The starting design was a helical minibinder of 68 residues, modelled with its second and third helices lying against the FAD assembly factor SdhE. The structures here, like every verdict on whether binding rose or fell, came from computation rather than measurement.

The target sequence: MDEARIKRLRWRTRRGTRELDALFGGWLDERFAGADEAQRQAFEELLDVQDPDLWDWVMGHAKATRPDWQAIIDDIRSRHRL

The starting binder: DLLRRFYRELVRYAGLFSARERRRAEPMFAHFLRLRARGNREGQELTYGFFRSLVEFVRERRRARAAQ

Co-folded model of the target and the binder:
Amino acid sequence: MDEARIKRLRWRTRRGTRELDALFGGWLDERFAGADEAQRQAFEELLDVQDPDLWDWVMGHAKATRPDWQAIIDDIRSRHRL
Amino acid sequence: DLLRRFYRELVRYAGLFSARERRRAEPMFAHFLRLRARGNREGQELTYGFFRSLVEFVRERRRARAAQ
């Protein structure tokens, strides 16, 4: 596991919205190490999305624009029963 | 308790939301009520937290506009 990669991602999950930080940091903690590279890359790219769009997707008000991103959003929603 | 807090804030800031922000905020409250009915306290707290973040964004936007 690339500790430098995880450290950079953890910095990036600290977006200033506590709820998003917790949800995405939690996915980083629980799922990233076990994910394949495609899902890891999708997660990294997902962190570039603007906070209001992430809010909408996590809350179920809109769908993510990519299926691989939506899979991560669905996993987060399921784990938190959202 | 959290329900009263959420409702009070929604009413308090209703006039400050743009139409886009209101369309985001109202579904949050509806979702909060569903999570409450299911006994999901974590979900209630997350949903209220997202709402609070929207309120803070609106407050910052108004401060920036007033400073022009």

From helix 3, the binder's F50 nestled among SdhE's E19, L20, W55, V58 and M59, while L46 met the target's E19, L23, H80 and L82. Around them, T47 rested on target M59, and S53 and L54 on target W55. In helix 2, R24 lay against that same tryptophan and formed a salt bridge with target D56, P27 touched target H61, and H31 touched target M59. The binder's loop residue N40 hydrogen bonded to the backbone of SdhE's H80 and R81, and its neighbour E42 also bonded to that histidine.

Each trial mutated the reference, meaning the best design up to that point.

Trial 1 changed P to E at position 27 and G to S at position 49, and computed binding fell sharply. The proline had rested against SdhE's H61, while the glycine in helix 3 only grazed target E19. The variant could not be placed reliably on the target, leaving it unclear whether the new charge or the added side chain did the harm.

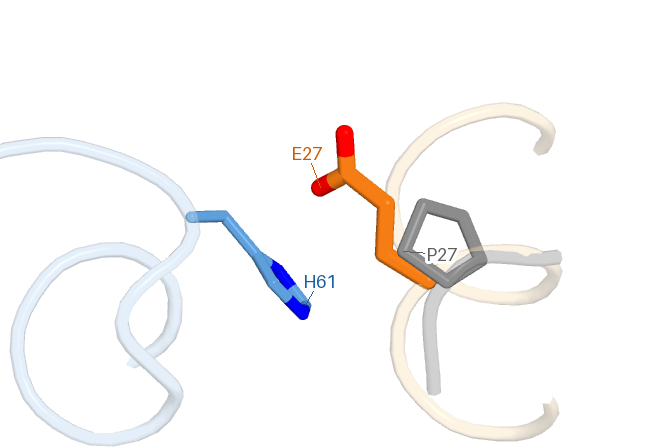
P to E at binder position 27, with the old side chain in gray, the new one in orange and the target's H61 in blue. These views use one predicted model apiece and draw its polar contacts as dashes; a bond that most other predictions lack is treated as absent in the text.

Trial 2, L to P at position 35, was predicted to weaken binding greatly. The leucine had only brushed SdhE's R81 and L82, yet no convincing complex emerged after the swap. Proline lacks the backbone NH that a helix uses for hydrogen bonding, so the likely problem was distortion of helix 2.

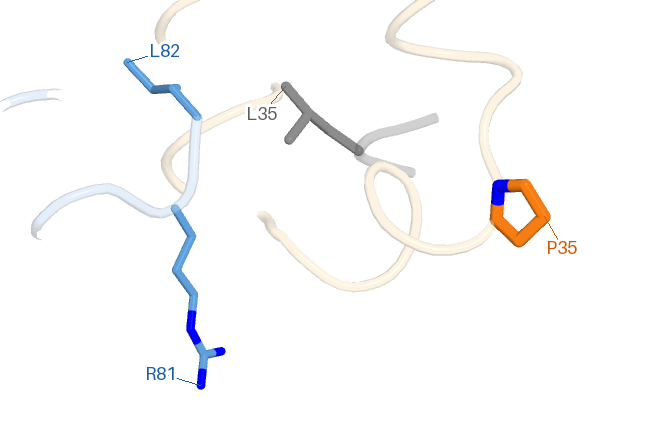
L to P at position 35, laid onto the earlier design's pose beside target R81 and L82.

In trial 3, P to T at position 27 and E to S at position 42 came out far behind in the prediction. The binding pose became uncertain. Serine was probably too short to replace the glutamate's hydrogen bond and packing with target H80, although losing the proline beside target H61 may also have mattered.

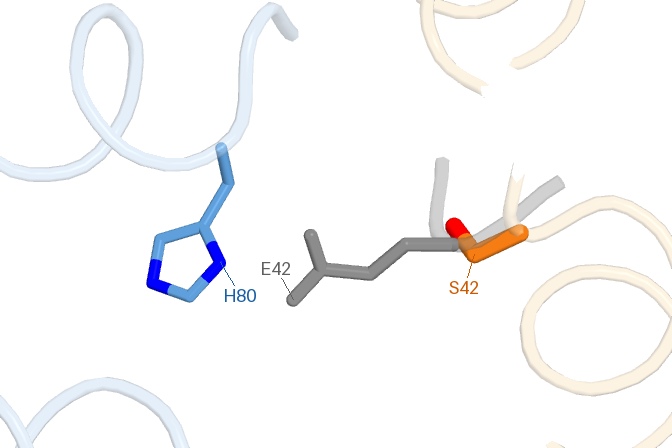
E to S at position 42, overlaid on the earlier design's pose near target H80.

Trial 4 swapped L to F at position 46, and computed binding went down. The leucine had fitted among SdhE's E19, L23, H80 and L82, whereas the variant had no dependable pose. Both side chains are hydrophobic, which suggests that the larger, flat ring was the wrong shape for this spot.

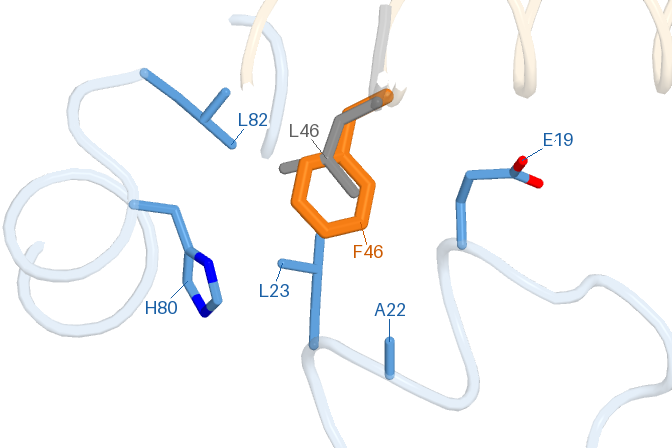
L to F at position 46, among target E19, A22, L23, H80 and L82.

Trial 5, H to S at position 31, was predicted to strengthen binding. This helix 2 position gave up packing against target M59 and gained a hydrogen bond to target H61. A small hydroxyl apparently suited the site better than a bulky ring, even though the binder's L46 lost touch with target H80. The S31 design became the reference.

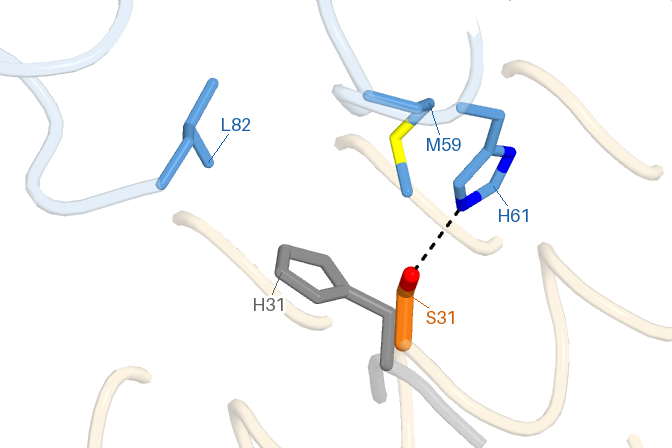
H to S at position 31, with target M59, H61 and L82.

Trial 6 paired N to R at position 40 with E to D at position 45, and it underperformed in silico. The loop asparagine's hydrogen bonds to the backbone of SdhE's H80 and R81 disappeared, and the arginine lay against R81, bringing two positive charges together. That seems the likelier cause, since position 45 in helix 3 lost only a marginal contact with target E19, but the mutations were not separated.

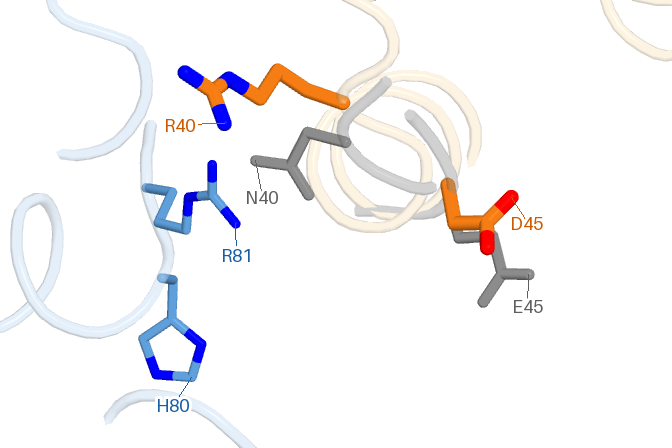
N to R at position 40 and E to D at position 45, with target H80 and R81.

Trial 7 combined M to G at position 28, L to G at position 46 and F to Y at position 50. By the model, it was much less likely to bind, and no trustworthy pose was found. The glycines removed side chains that had covered target W55 from helix 2 and target L23 and L82 from helix 3, and may have loosened both helices. Tyrosine added a hydroxyl where the surroundings had been largely hydrophobic.

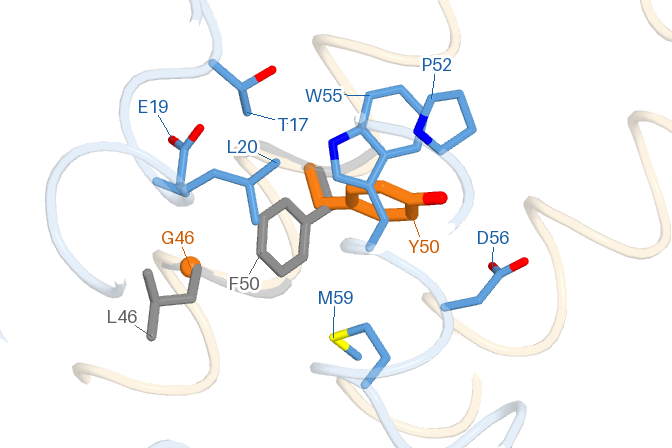
F to Y at position 50 and L to G at position 46, laid onto the earlier design's pose with target residues including E19, L20, W55 and M59.

In trial 8, the mutations were L to F at position 46, G to L at position 49 and F to I at position 50. Computed binding dropped steeply. This reshaped the centre of helix 3, adding bulk near target E19 and removing the ring that had met target W55, V58 and M59. With no reliable complex to inspect, a poor fit is only an inference.

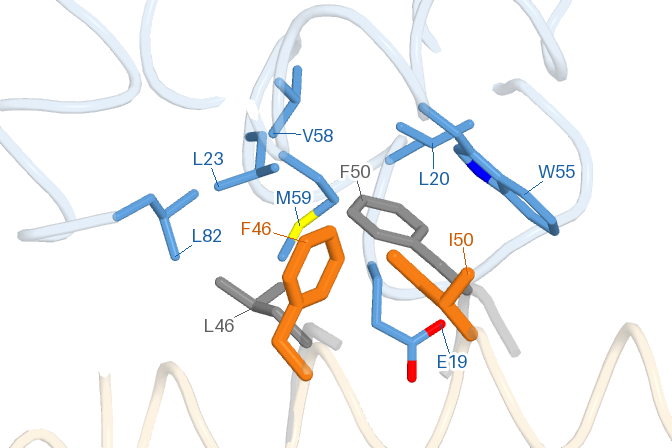
F to I at position 50 and L to F at position 46, with target E19, L20, L23, W55, V58, M59 and L82.

Trial 9 changed N to W at position 40, L to N at position 46 and G to K at position 49, and fell far behind the reference in the prediction. Its placement on SdhE was uncertain. Plausibly, it sacrificed both the loop's hydrogen bonds and the leucine's hydrophobic contact with target L23 and L82. Any attraction between the lysine and target E19 was not enough to compensate.

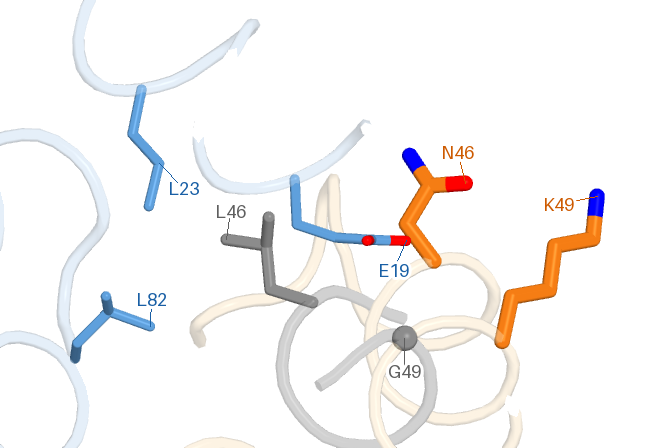
L to N at position 46 and G to K at position 49, superimposed on the earlier design's pose near target E19, L23 and L82.

Trial 10 changed R to K at position 24 and L to I at position 54, and came out ahead in the prediction. The lysine kept the salt bridge to SdhE's D56 but left W55 for target P52, packing against it and hydrogen bonding to its backbone. The isoleucine stayed on target W55. Elsewhere, the binder's M28 gained contacts with target M59 and H61, while its R34 came near the similarly charged target R77. The new contacts may have outweighed that repulsion, and both mutations were carried forward.

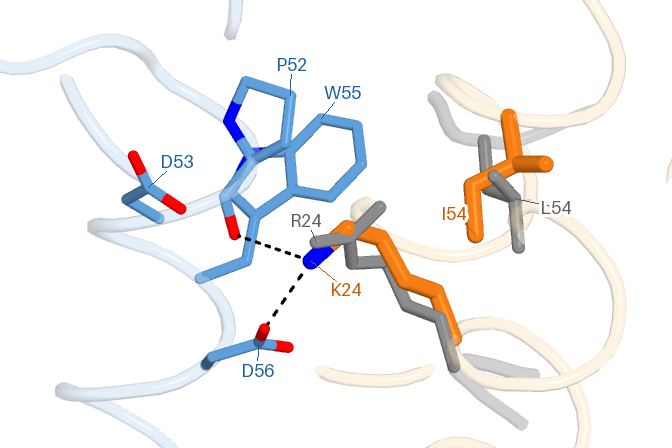
R to K at position 24 and L to I at position 54, with target P52, D53, W55 and D56.

Trial 11 brought T to F at position 47, F to L at position 50 and S to N at position 53, which together were predicted to weaken binding severely. F47 still met target M59, and N53 added a hydrogen bond to target E19. However, L50 no longer reached SdhE's T17, L20 or V58, and the binder's P27 and M28 lost interactions with target H61. A new polar contact apparently could not make up for thinner packing.

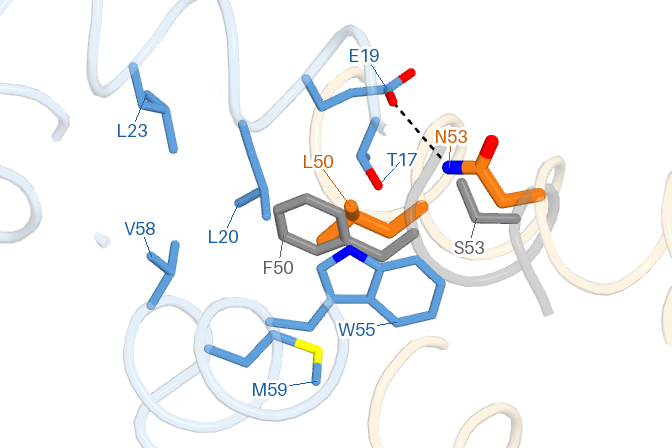
F to L at position 50 and S to N at position 53, with target residues including T17, E19, L20, W55 and V58.

Trial 12 reverted K to R at position 24, and computed binding declined. Arginine retained the salt bridge to target D56 and the packing against target P52, but lacked the backbone hydrogen bond. The binder's M28 also lost target M59 and H61. This single mutation showed that the model preferred lysine in this background, perhaps for those extra contacts, so K24 stayed.

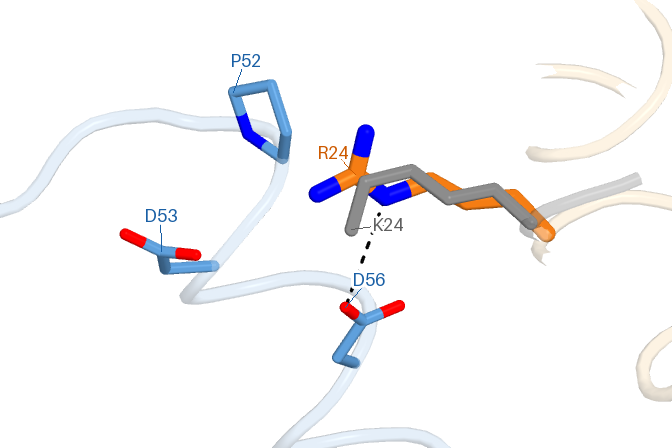
K to R at position 24, beside target P52, D53 and D56.

With P to T at position 27, N to W at position 40 and I to Y at position 54, trial 13 underperformed badly in silico. The new side chains touched SdhE's H61, R81 and W55, respectively, but the backbone hydrogen bonds at binder positions 27 and 40 were gone. Gains elsewhere, including the binder's F57 against target P52 and W55, did not rescue it. Extra bulk seemed a poor substitute for well-placed hydrogen bonds.

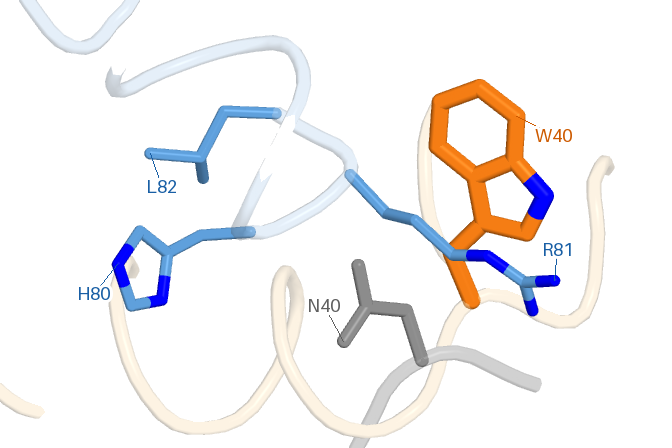
N to W at position 40, with target H80, R81 and L82.

With K to R at position 24, P to L at position 27 and R to E at position 38, trial 14 outperformed the reference in silico and replaced it. R24 lay against target P52 and W55 and kept the salt bridge to D56. L27 preserved the proline's packing and backbone hydrogen bond with target H61, while E38, in helix 2, only skimmed target R81.

These contacts did not readily explain the gain. Because arginine alone had been unfavourable in trial 12, one or both of the other mutations probably helped. Leucine may have steadied helix 2, and glutamate may have suited the positive charge of target R81.

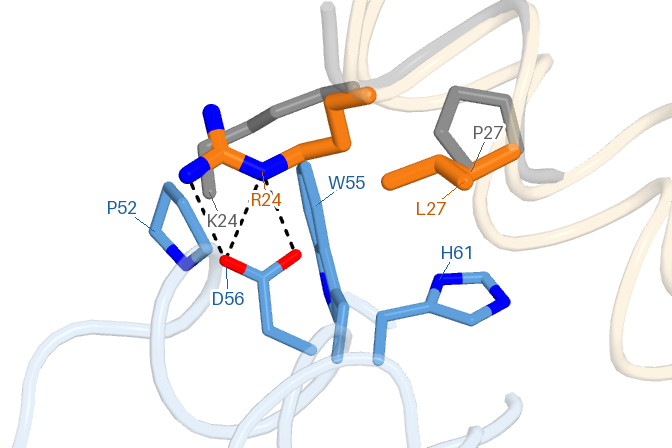
K to R at position 24 and P to L at position 27, with target P52, W55, D56 and H61.

Trial 15 introduced R to P at position 24, E to K at position 38 and L to G at position 46. The model rated it far less likely to bind and gave no credible pose. Target D56 lost its salt bridge partner, a positive charge returned near target R81, and the leucine serving target L23 and L82 was gone. Any of these could have contributed, as could placing proline and glycine in helices.

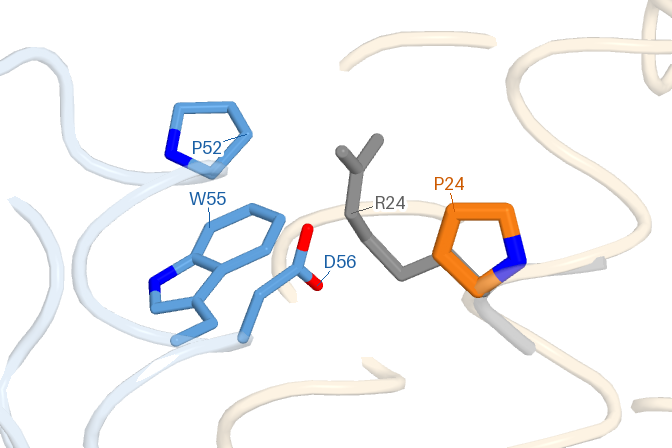
R to P at position 24, laid onto the earlier design's pose near target P52, W55 and D56.

Trial 16 restored two starting residues, L to P at position 27 and I to L at position 54, and came out behind in the prediction. Contacts with target H61 and W55 were unchanged and offered no explanation. Helix stability or finer differences in shape may have been responsible.

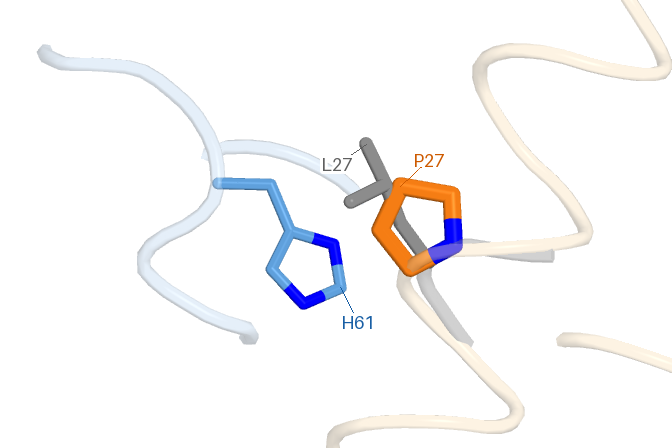
L to P at position 27, next to target H61.

In trial 17, L to I at position 27 and E to D at position 38 sent computed binding sharply down. I27 still touched target H61 but lost the backbone hydrogen bond, while D38 remained at the fringe of target R81. The binder's R24, F50 and I54 also lost contact with SdhE's P52, V58 and W55, respectively. Isoleucine and aspartate both favour helices less than the residues they replaced, so they may have shifted how the binder sat.

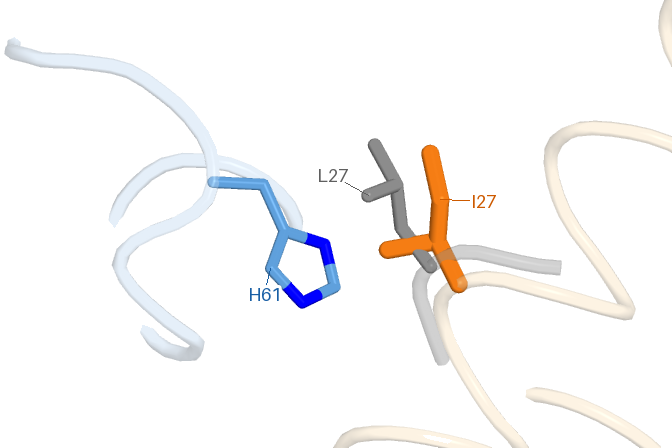
L to I at position 27, next to target H61.

Trial 18 changed L to M at position 27, M to V at position 28 and E to W at position 45, and was predicted to bind much more weakly. M27 touched target H61 without the backbone hydrogen bond, the shorter V28 no longer reached target W55, and W45 found no lasting partner. The binder's R24 also came away from target P52 and W55, suggesting that helix 2 was less well seated.

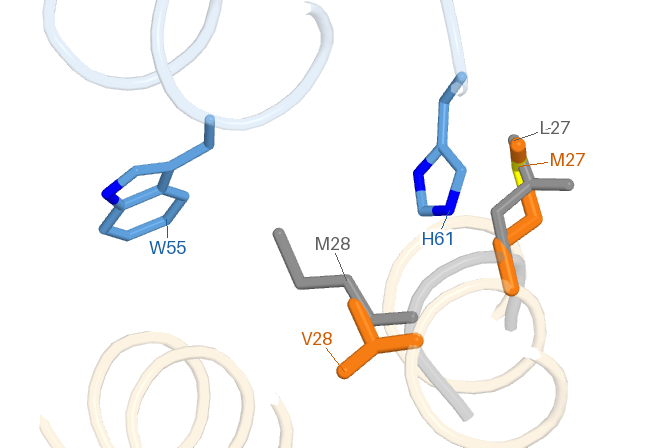
L to M at position 27 and M to V at position 28, with target W55 and H61.

The best design overall came from trial 14, and it stood far ahead of the start in the prediction. It carried P to L at position 27, H to S at position 31, R to E at position 38 and L to I at position 54, and its interface was modelled with confidence.

Its sequence: DLLRRFYRELVRYAGLFSARERRRAELMFASFLRLRAEGNREGQELTYGFFRSIVEFVRERRRARAAQ

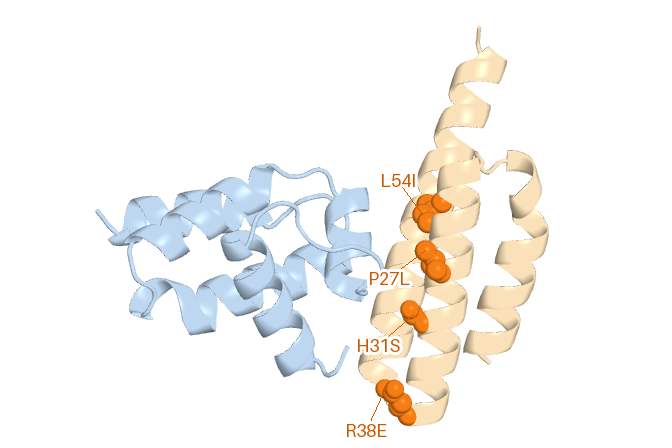
The whole final complex, with SdhE in pale blue, the binder in pale orange and the side chains that differ from the start as orange spheres.

Against SdhE, the predictions favoured a closely fitted hydrophobic centre on helix 3. That meant phenylalanine at position 50 for the patch around target L20, W55, V58 and M59, leucine at 46 for target L23 and L82, and an aliphatic residue such as isoleucine at 54, joining the binder's M28 on target W55. Every variant that altered 46 or 50 lost ground, though most carried other mutations too.

Around that centre, the model favoured specific polar contacts: serine at 31 and a backbone hydrogen bond from 27 for target H61, asparagine at 40 for the backbone of target H80 and R81, and glutamate at 42 for target H80. Position 24 supplied a positive charge for target D56, with lysine ahead in the one direct comparison and arginine present in the best design. Leucine at 27 and glutamate at 38 belonged to the best combination, but neither was tested alone.

The predictions argued against introducing proline or glycine into the contacting helices, adding positive charge near target R81, or trading hydrogen bonds for bulk. Even swaps between similar side chains could cost a great deal of computed binding.